# Reshaping a minibinder against a VbhA antitoxin domain

We start with a 92-residue minibinder that lays three helices against its target, an antitoxin VbhA domain-containing protein from Campylobacterales. Every structure and outcome here comes from computation, not from experiment.

The target: MQKYPEVYSLEKSLAILEKYKDELSAEQYEQNRSIICNHAIEGMFANEQDIIDLIKVDKGEKTSDEIINEYKKEWGVL

The starting binder: SIILEEFKEFKDSFIAIIKRINEKLDDKSIDRYVKYYLARIEDFVELLIERSDEDPEKIVKIIKRFILKDLMFFIKLQQASKNKKKKKKKKK

The binder's first helix meets target Asn38 and Glu42, and its second covers target Trp75 and Val77. The third makes most of the contacts, with nonpolar Met72 and Phe73 set among the positive charges of Arg65, Lys69 and Lys76. This design is our first lead.

## 1. R20E + I62L + K69R

Binder Arg20 pairs with target Glu42, Ile62 touches target Trp75, and Lys69 pairs with target Asp50 and Asp53. For the complex, this mutant is predicted to be strongly affinity-reducing. No reliable pose emerges. One suspect is the charge reversal, which would put an acid beside target Glu42.

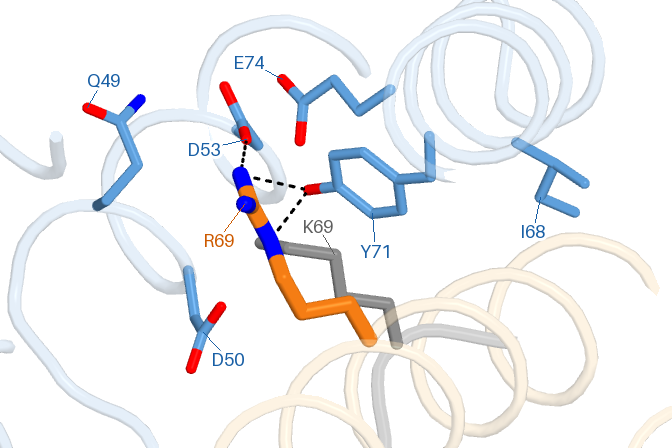
K69R near target Asp50, Asp53 and Tyr71, with the old side chain gray, the new one orange and target residues blue. Throughout, dashed lines are the polar contacts of just the one model drawn; some don't hold up in repeat predictions, and the text doesn't count them.

## 2. L48H + R65Q + I75V

Binder Leu48 touches target Val77, Arg65 forms salt bridges with target Glu6 and Asp50, and Ile75 meets target Ile35. According to the prediction, these replacements make the binder far worse at holding the target. It docks differently, with Gln65 against target Val57, perhaps because the arginine's bridges helped set its orientation.

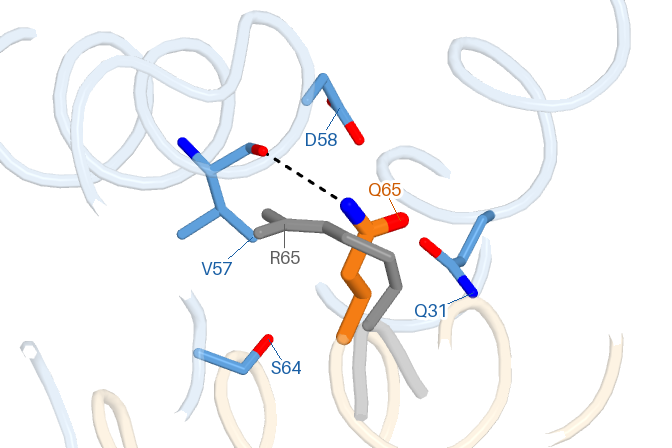
R65Q near target Val57 and Asp58, with the old binder laid onto the new pose.

## 3. R20F + R65F + F73Y

Both binder arginines pair with target acids, while Phe73 nestles among target Leu54, Val57, Ile67 and Ile68. The model says this combination greatly weakens the interface. It cannot place the binder with confidence, plausibly because aromatic rings cannot replace salt bridges.

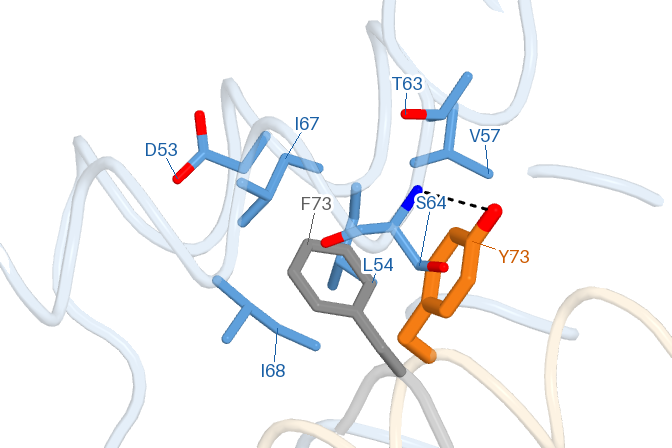
F73Y among target Leu54, Val57, Ile67 and Ile68.

## 4. S13N + F66E + M72T

Binder Ser13 hydrogen-bonds to target Glu42, Phe66 leans on target Trp75, and Met72 reaches target Ile35, His39 and Leu54. With these replacements, the modelled binder appears to bind far less tightly. Its position is uncertain, but making two nonpolar contact residues polar is a likely cost.

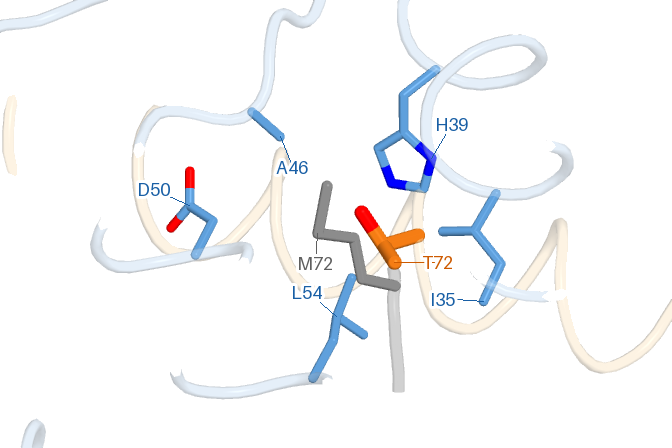
M72T near target Ile35, His39 and Leu54, with the mutant laid onto the earlier pose.

## 5. F44Y + L68M + Q79F

Binder Phe44 covers target Lys72, Trp75 and Val77, Leu68 touches target Met44, and Gln79 hydrogen-bonds to target Gln31. The computed change is affinity-reducing. Tyr44 keeps only target Lys72, and the hydrogen bonds from binder positions 68 and 79 disappear. Their new nonpolar contacts apparently don't compensate.

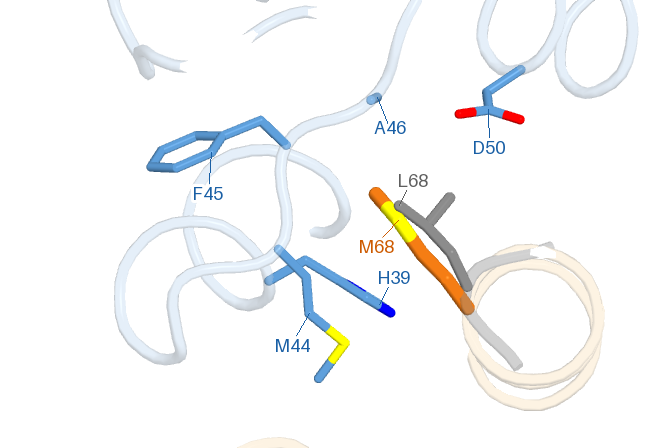
L68M beside target Met44, Phe45 and Ala46.

## 6. R40H + I62Q + L68Q

Binder Arg40 has no lasting partner, while Ile62 and Leu68 rest on target Trp75 and Met44. The prediction makes this mutant much worse at holding the target. Both glutamines keep those neighbours, but contacts vanish farther along the third helix. Polar amides may suit these greasy surfaces poorly.

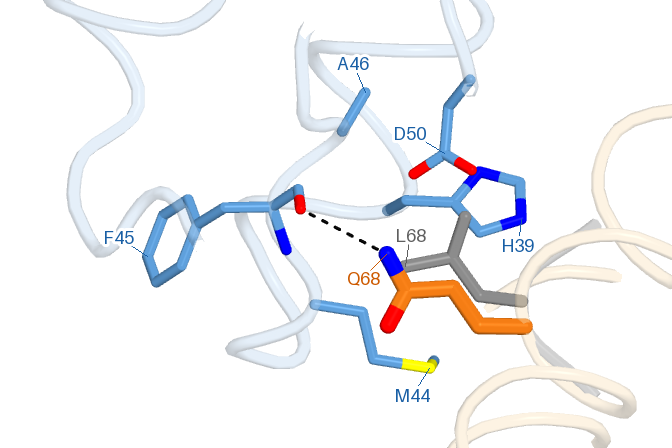
L68Q beside target Met44 and Phe45.

## 7. A16R + K69I + I75V

Binder Ala16 grazes target Glu42, Lys69 bridges target Asp50 and Asp53, and Ile75 sits on target Ile35. The model says these replacements strengthen the interface, so all three enter the current lead.

Arg16 adds a salt bridge to target Glu42, a plausible source of the gain. Ile69 gives up its charge yet still lies against target Asp50 and Tyr71, suggesting that packing is enough there. Val75 makes only light contact. We can't separate their contributions.

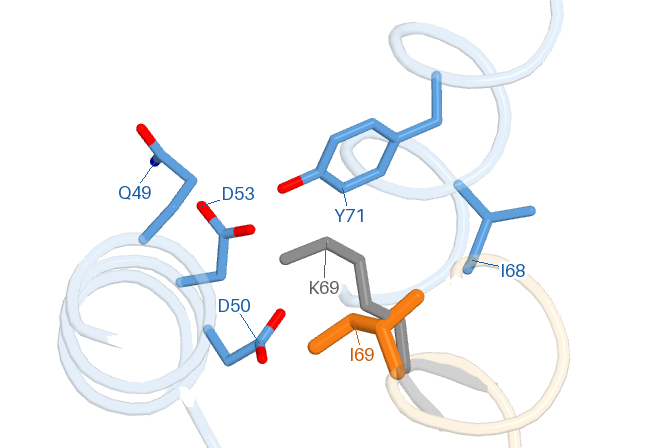
K69I near target Asp50, Asp53 and Tyr71.

## 8. I17V + L48F + V75S

Binder Ile17 spans target Asn38, His39 and Glu42, Leu48 meets target Val77, and Val75 brushes target Ile35. With this set, the binder is predicted to bind less tightly than the current lead. Val17 retains only target His39, and although Phe48 gains target Trp75, binder Arg51 loses its hydrogen bond to the target backbone. Either loss could matter.

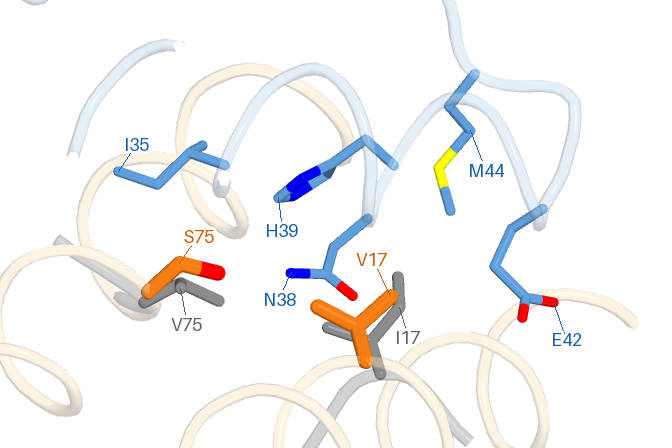
I17V + V75S near target Ile35, Asn38, His39 and Glu42.

## 9. R16Y + F66Q + V75A

Binder Arg16 pairs with target Glu42, Phe66 contacts target Trp75, and Val75 skims target Ile35. The predicted effect is sharply affinity-reducing. Without a dependable pose, we can only suspect the combined loss of a salt bridge and aromatic packing.

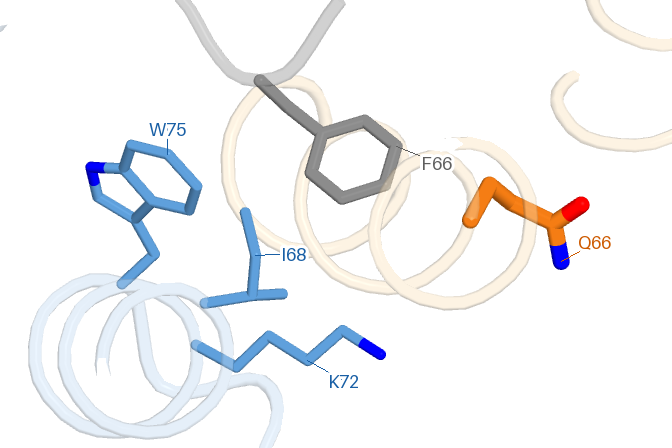
F66Q near target Ile68, Lys72 and Trp75, with the mutant laid onto the earlier pose.

## 10. I62E + R65L + K76A

Binder Ile62 touches target Trp75, and Arg65 bridges target Glu6 and Asp50. Lys76 pairs with target Asp58 and hydrogen-bonds to target Gln31 and Asn32. According to the prediction, this mutant holds the target far worse. No convincing arrangement appears, perhaps because removing two positive charges and adding a negative one ill suits an acidic surface.

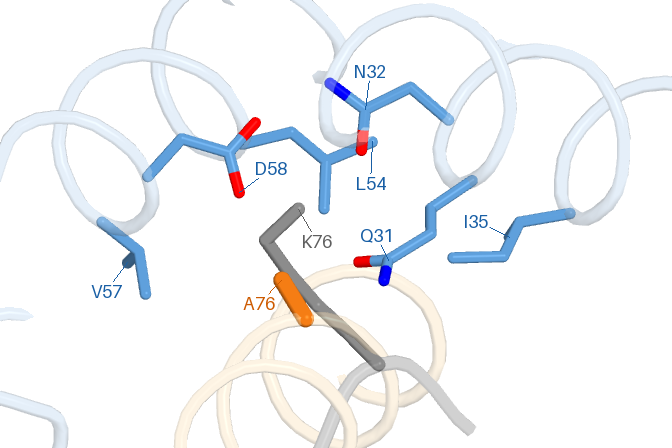
K76A near target Gln31, Asn32 and Asp58.

## 11. R40Q + L48R + L68W

Binder Arg40 just reaches target Ile68, while Leu48 and Leu68 lie on target Val77 and Met44. The model says the interface weakens greatly. Arg48 switches to target Trp75, and Trp68 spreads onto target His39 and Glu42. Meanwhile binder Phe10 loses target Met44, so the bulky ring may be crowding the first helix.

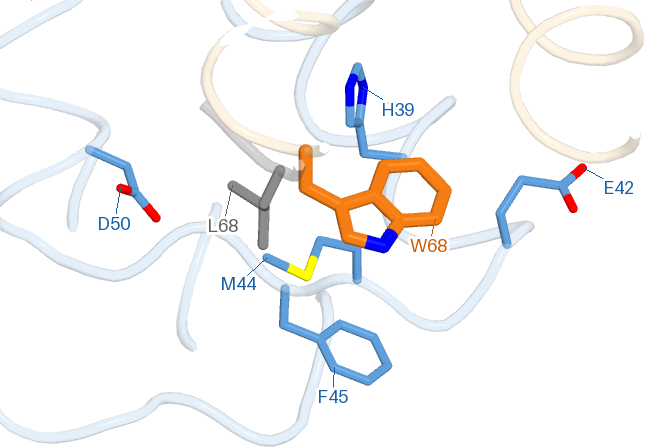
L68W beside target His39, Glu42 and Met44.

## 12. R16L + R20M + F44W

Binder Arg16 and Arg20 share target Glu42, and Phe44 sits over target Trp75 and Val77. With these replacements, computed binding appears much looser. The pose is unresolved, but leaving that glutamate without either positive partner is a reasonable explanation.

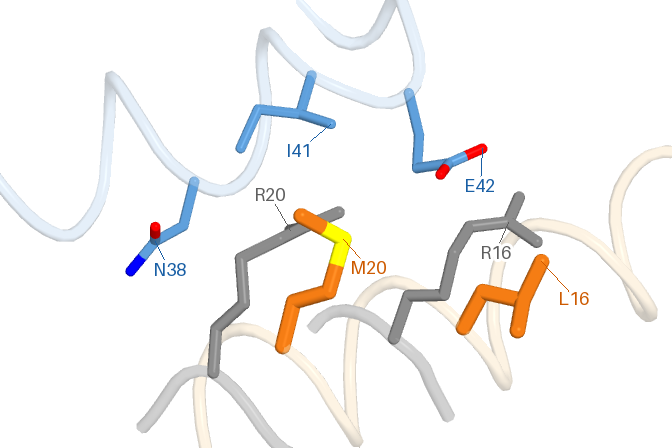
R16L + R20M near target Asn38, Ile41 and Glu42.

## 13. I17T + R40S + I62Y

Binder Ile17 lies across target Asn38, His39 and Glu42, Arg40 grazes target Ile68, and Ile62 meets target Trp75. This mutant is predicted to be strongly affinity-reducing. Tyr62 keeps its partner, Ser40 has none, and Thr17 hardly reaches the target. As with valine, a shorter side chain at 17 may underfill the site.

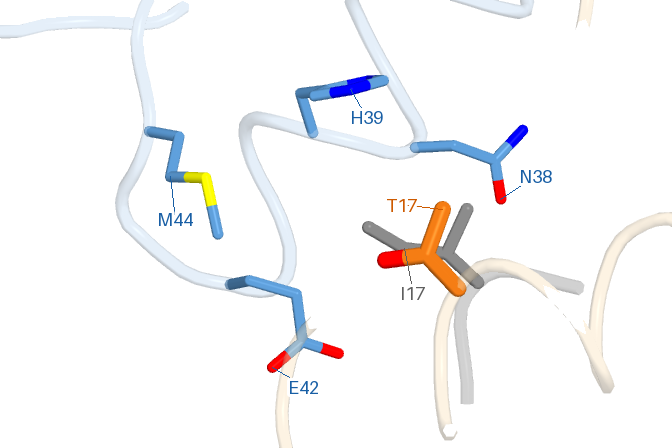
I17T near target Asn38, His39 and Glu42.

## 14. I17T + R20Q + L77R

Binder Ile17 and Arg20 both engage target Asn38 and Glu42, while Leu77 brushes target Ser64. The prediction has this binder holding the target much worse. Arg77 gains a salt bridge to target Asp65, but the pose shifts and the first helix largely releases target Glu42, which probably outweighs that gain.

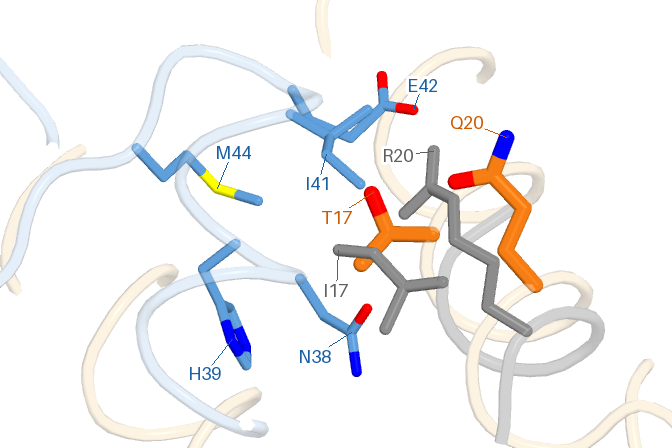
I17T + R20Q near target Asn38, Ile41 and Glu42.

## 15. R20F + D70E + Q79R

Binder Arg20 bonds with target Asn38 and Glu42, Asp70 touches target Ile68, and Gln79 touches target Gln31. The model says this set weakens the interface. Arg79 keeps its contact, Glu70 loosens, and Phe20 retains only target Ile41. The ring seems to supply some of arginine's packing without its polar bonds.

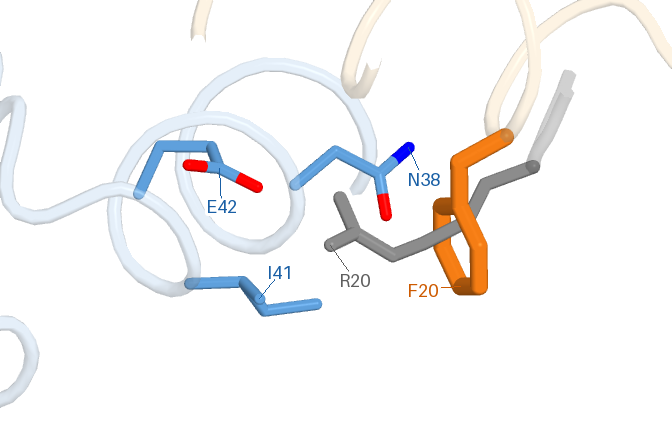
R20F beside target Asn38, Ile41 and Glu42.

## 16. I21Q + M72L + F73L

Binder Ile21 skims target Asn38, while Met72 and Phe73 cover a broad surface including target Ile35, Leu54 and Ile68. With these replacements, the modelled binder appears to bind more tightly, and it becomes the current lead.

Gln21 now hydrogen-bonds to target Ser34 and Asn38. The leucines cover less ground, Leu72 on target His39 and Asp50, and Leu73 on target Ser64, Ile67 and Ile68. An amide facing polar partners is an appealing explanation, though nothing isolates it.

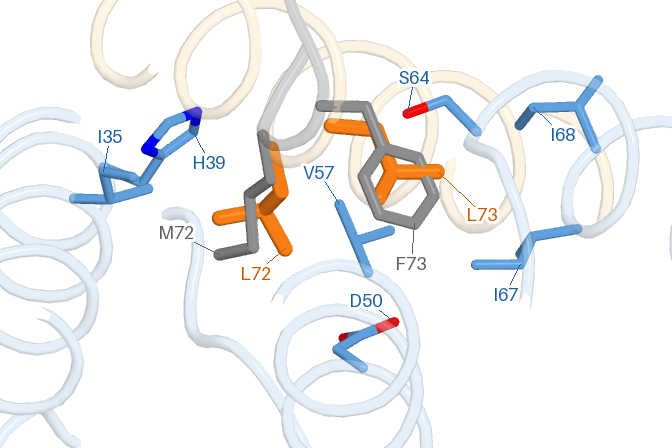
M72L + F73L near target His39, Asp50, Ile67 and Ile68.

## 17. S29E + E42R + N83K

Ser29 and the binder's own Glu42 make no sustained target contact, and Asn83 lightly touches target Glu27 and Gln31. The predicted change is roughly affinity-neutral, so the current lead stays. Lys83 only grazes target Glu27 and the other two remain unengaged, probably explaining the indifference.

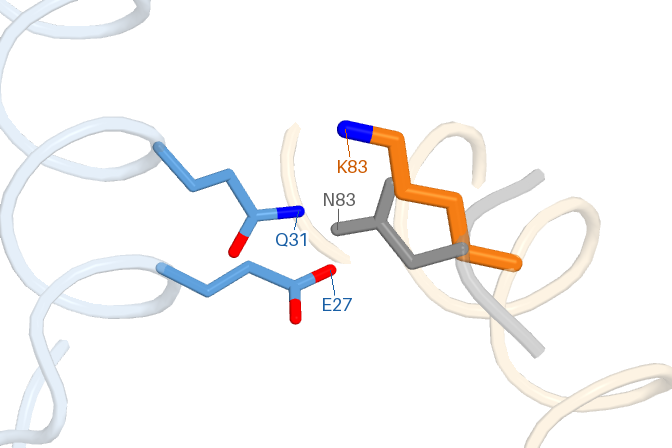
N83K near target Glu27 and Gln31.

## What this target wants

The best design overall is mutant 16, which carries A16R + I21Q + K69I + M72L + F73L + I75V. It has a confidently modelled interface and is predicted to bind better than the start.

Its sequence: SIILEEFKEFKDSFIRIIKRQNEKLDDKSIDRYVKYYLARIEDFVELLIERSDEDPEKIVKIIKRFILIDLLLFVKLQQASKNKKKKKKKKK

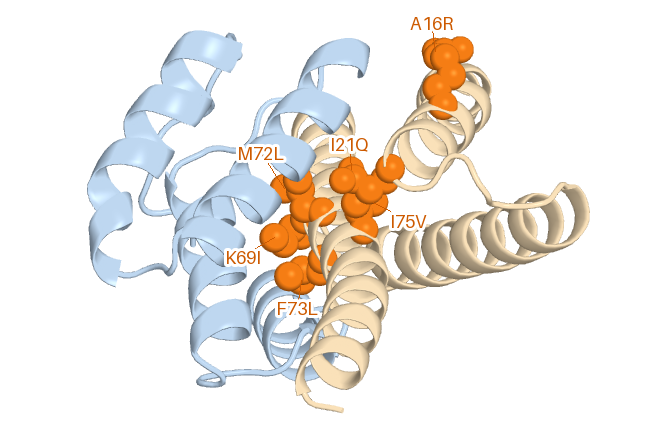
The final complex, with the target pale blue, the binder pale orange and side chains that differ from the start as orange spheres.

So what should we take away, remembering that replacements always came in groups? On the binder's first helix, the predictions favor arginines at 16 and 20 around target Glu42, a full-sized isoleucine at 17, and glutamine at 21 facing target Ser34 and Asn38.

Around target Trp75 and Val77, they favor nonpolar binder residues: Phe44, Leu48, Ile62 and Phe66. Along the third helix, they favor medium-sized aliphatic side chains at 68, 69, 72 and 73, flanked by Arg65 and Lys76 to meet the target's acids.

They argue against stripping positive charge from binder positions 16, 20, 65 or 76, shortening 17, enlarging 68, or making the nonpolar contacts polar. In these models, an extra contact elsewhere seldom makes up for disturbing those anchors.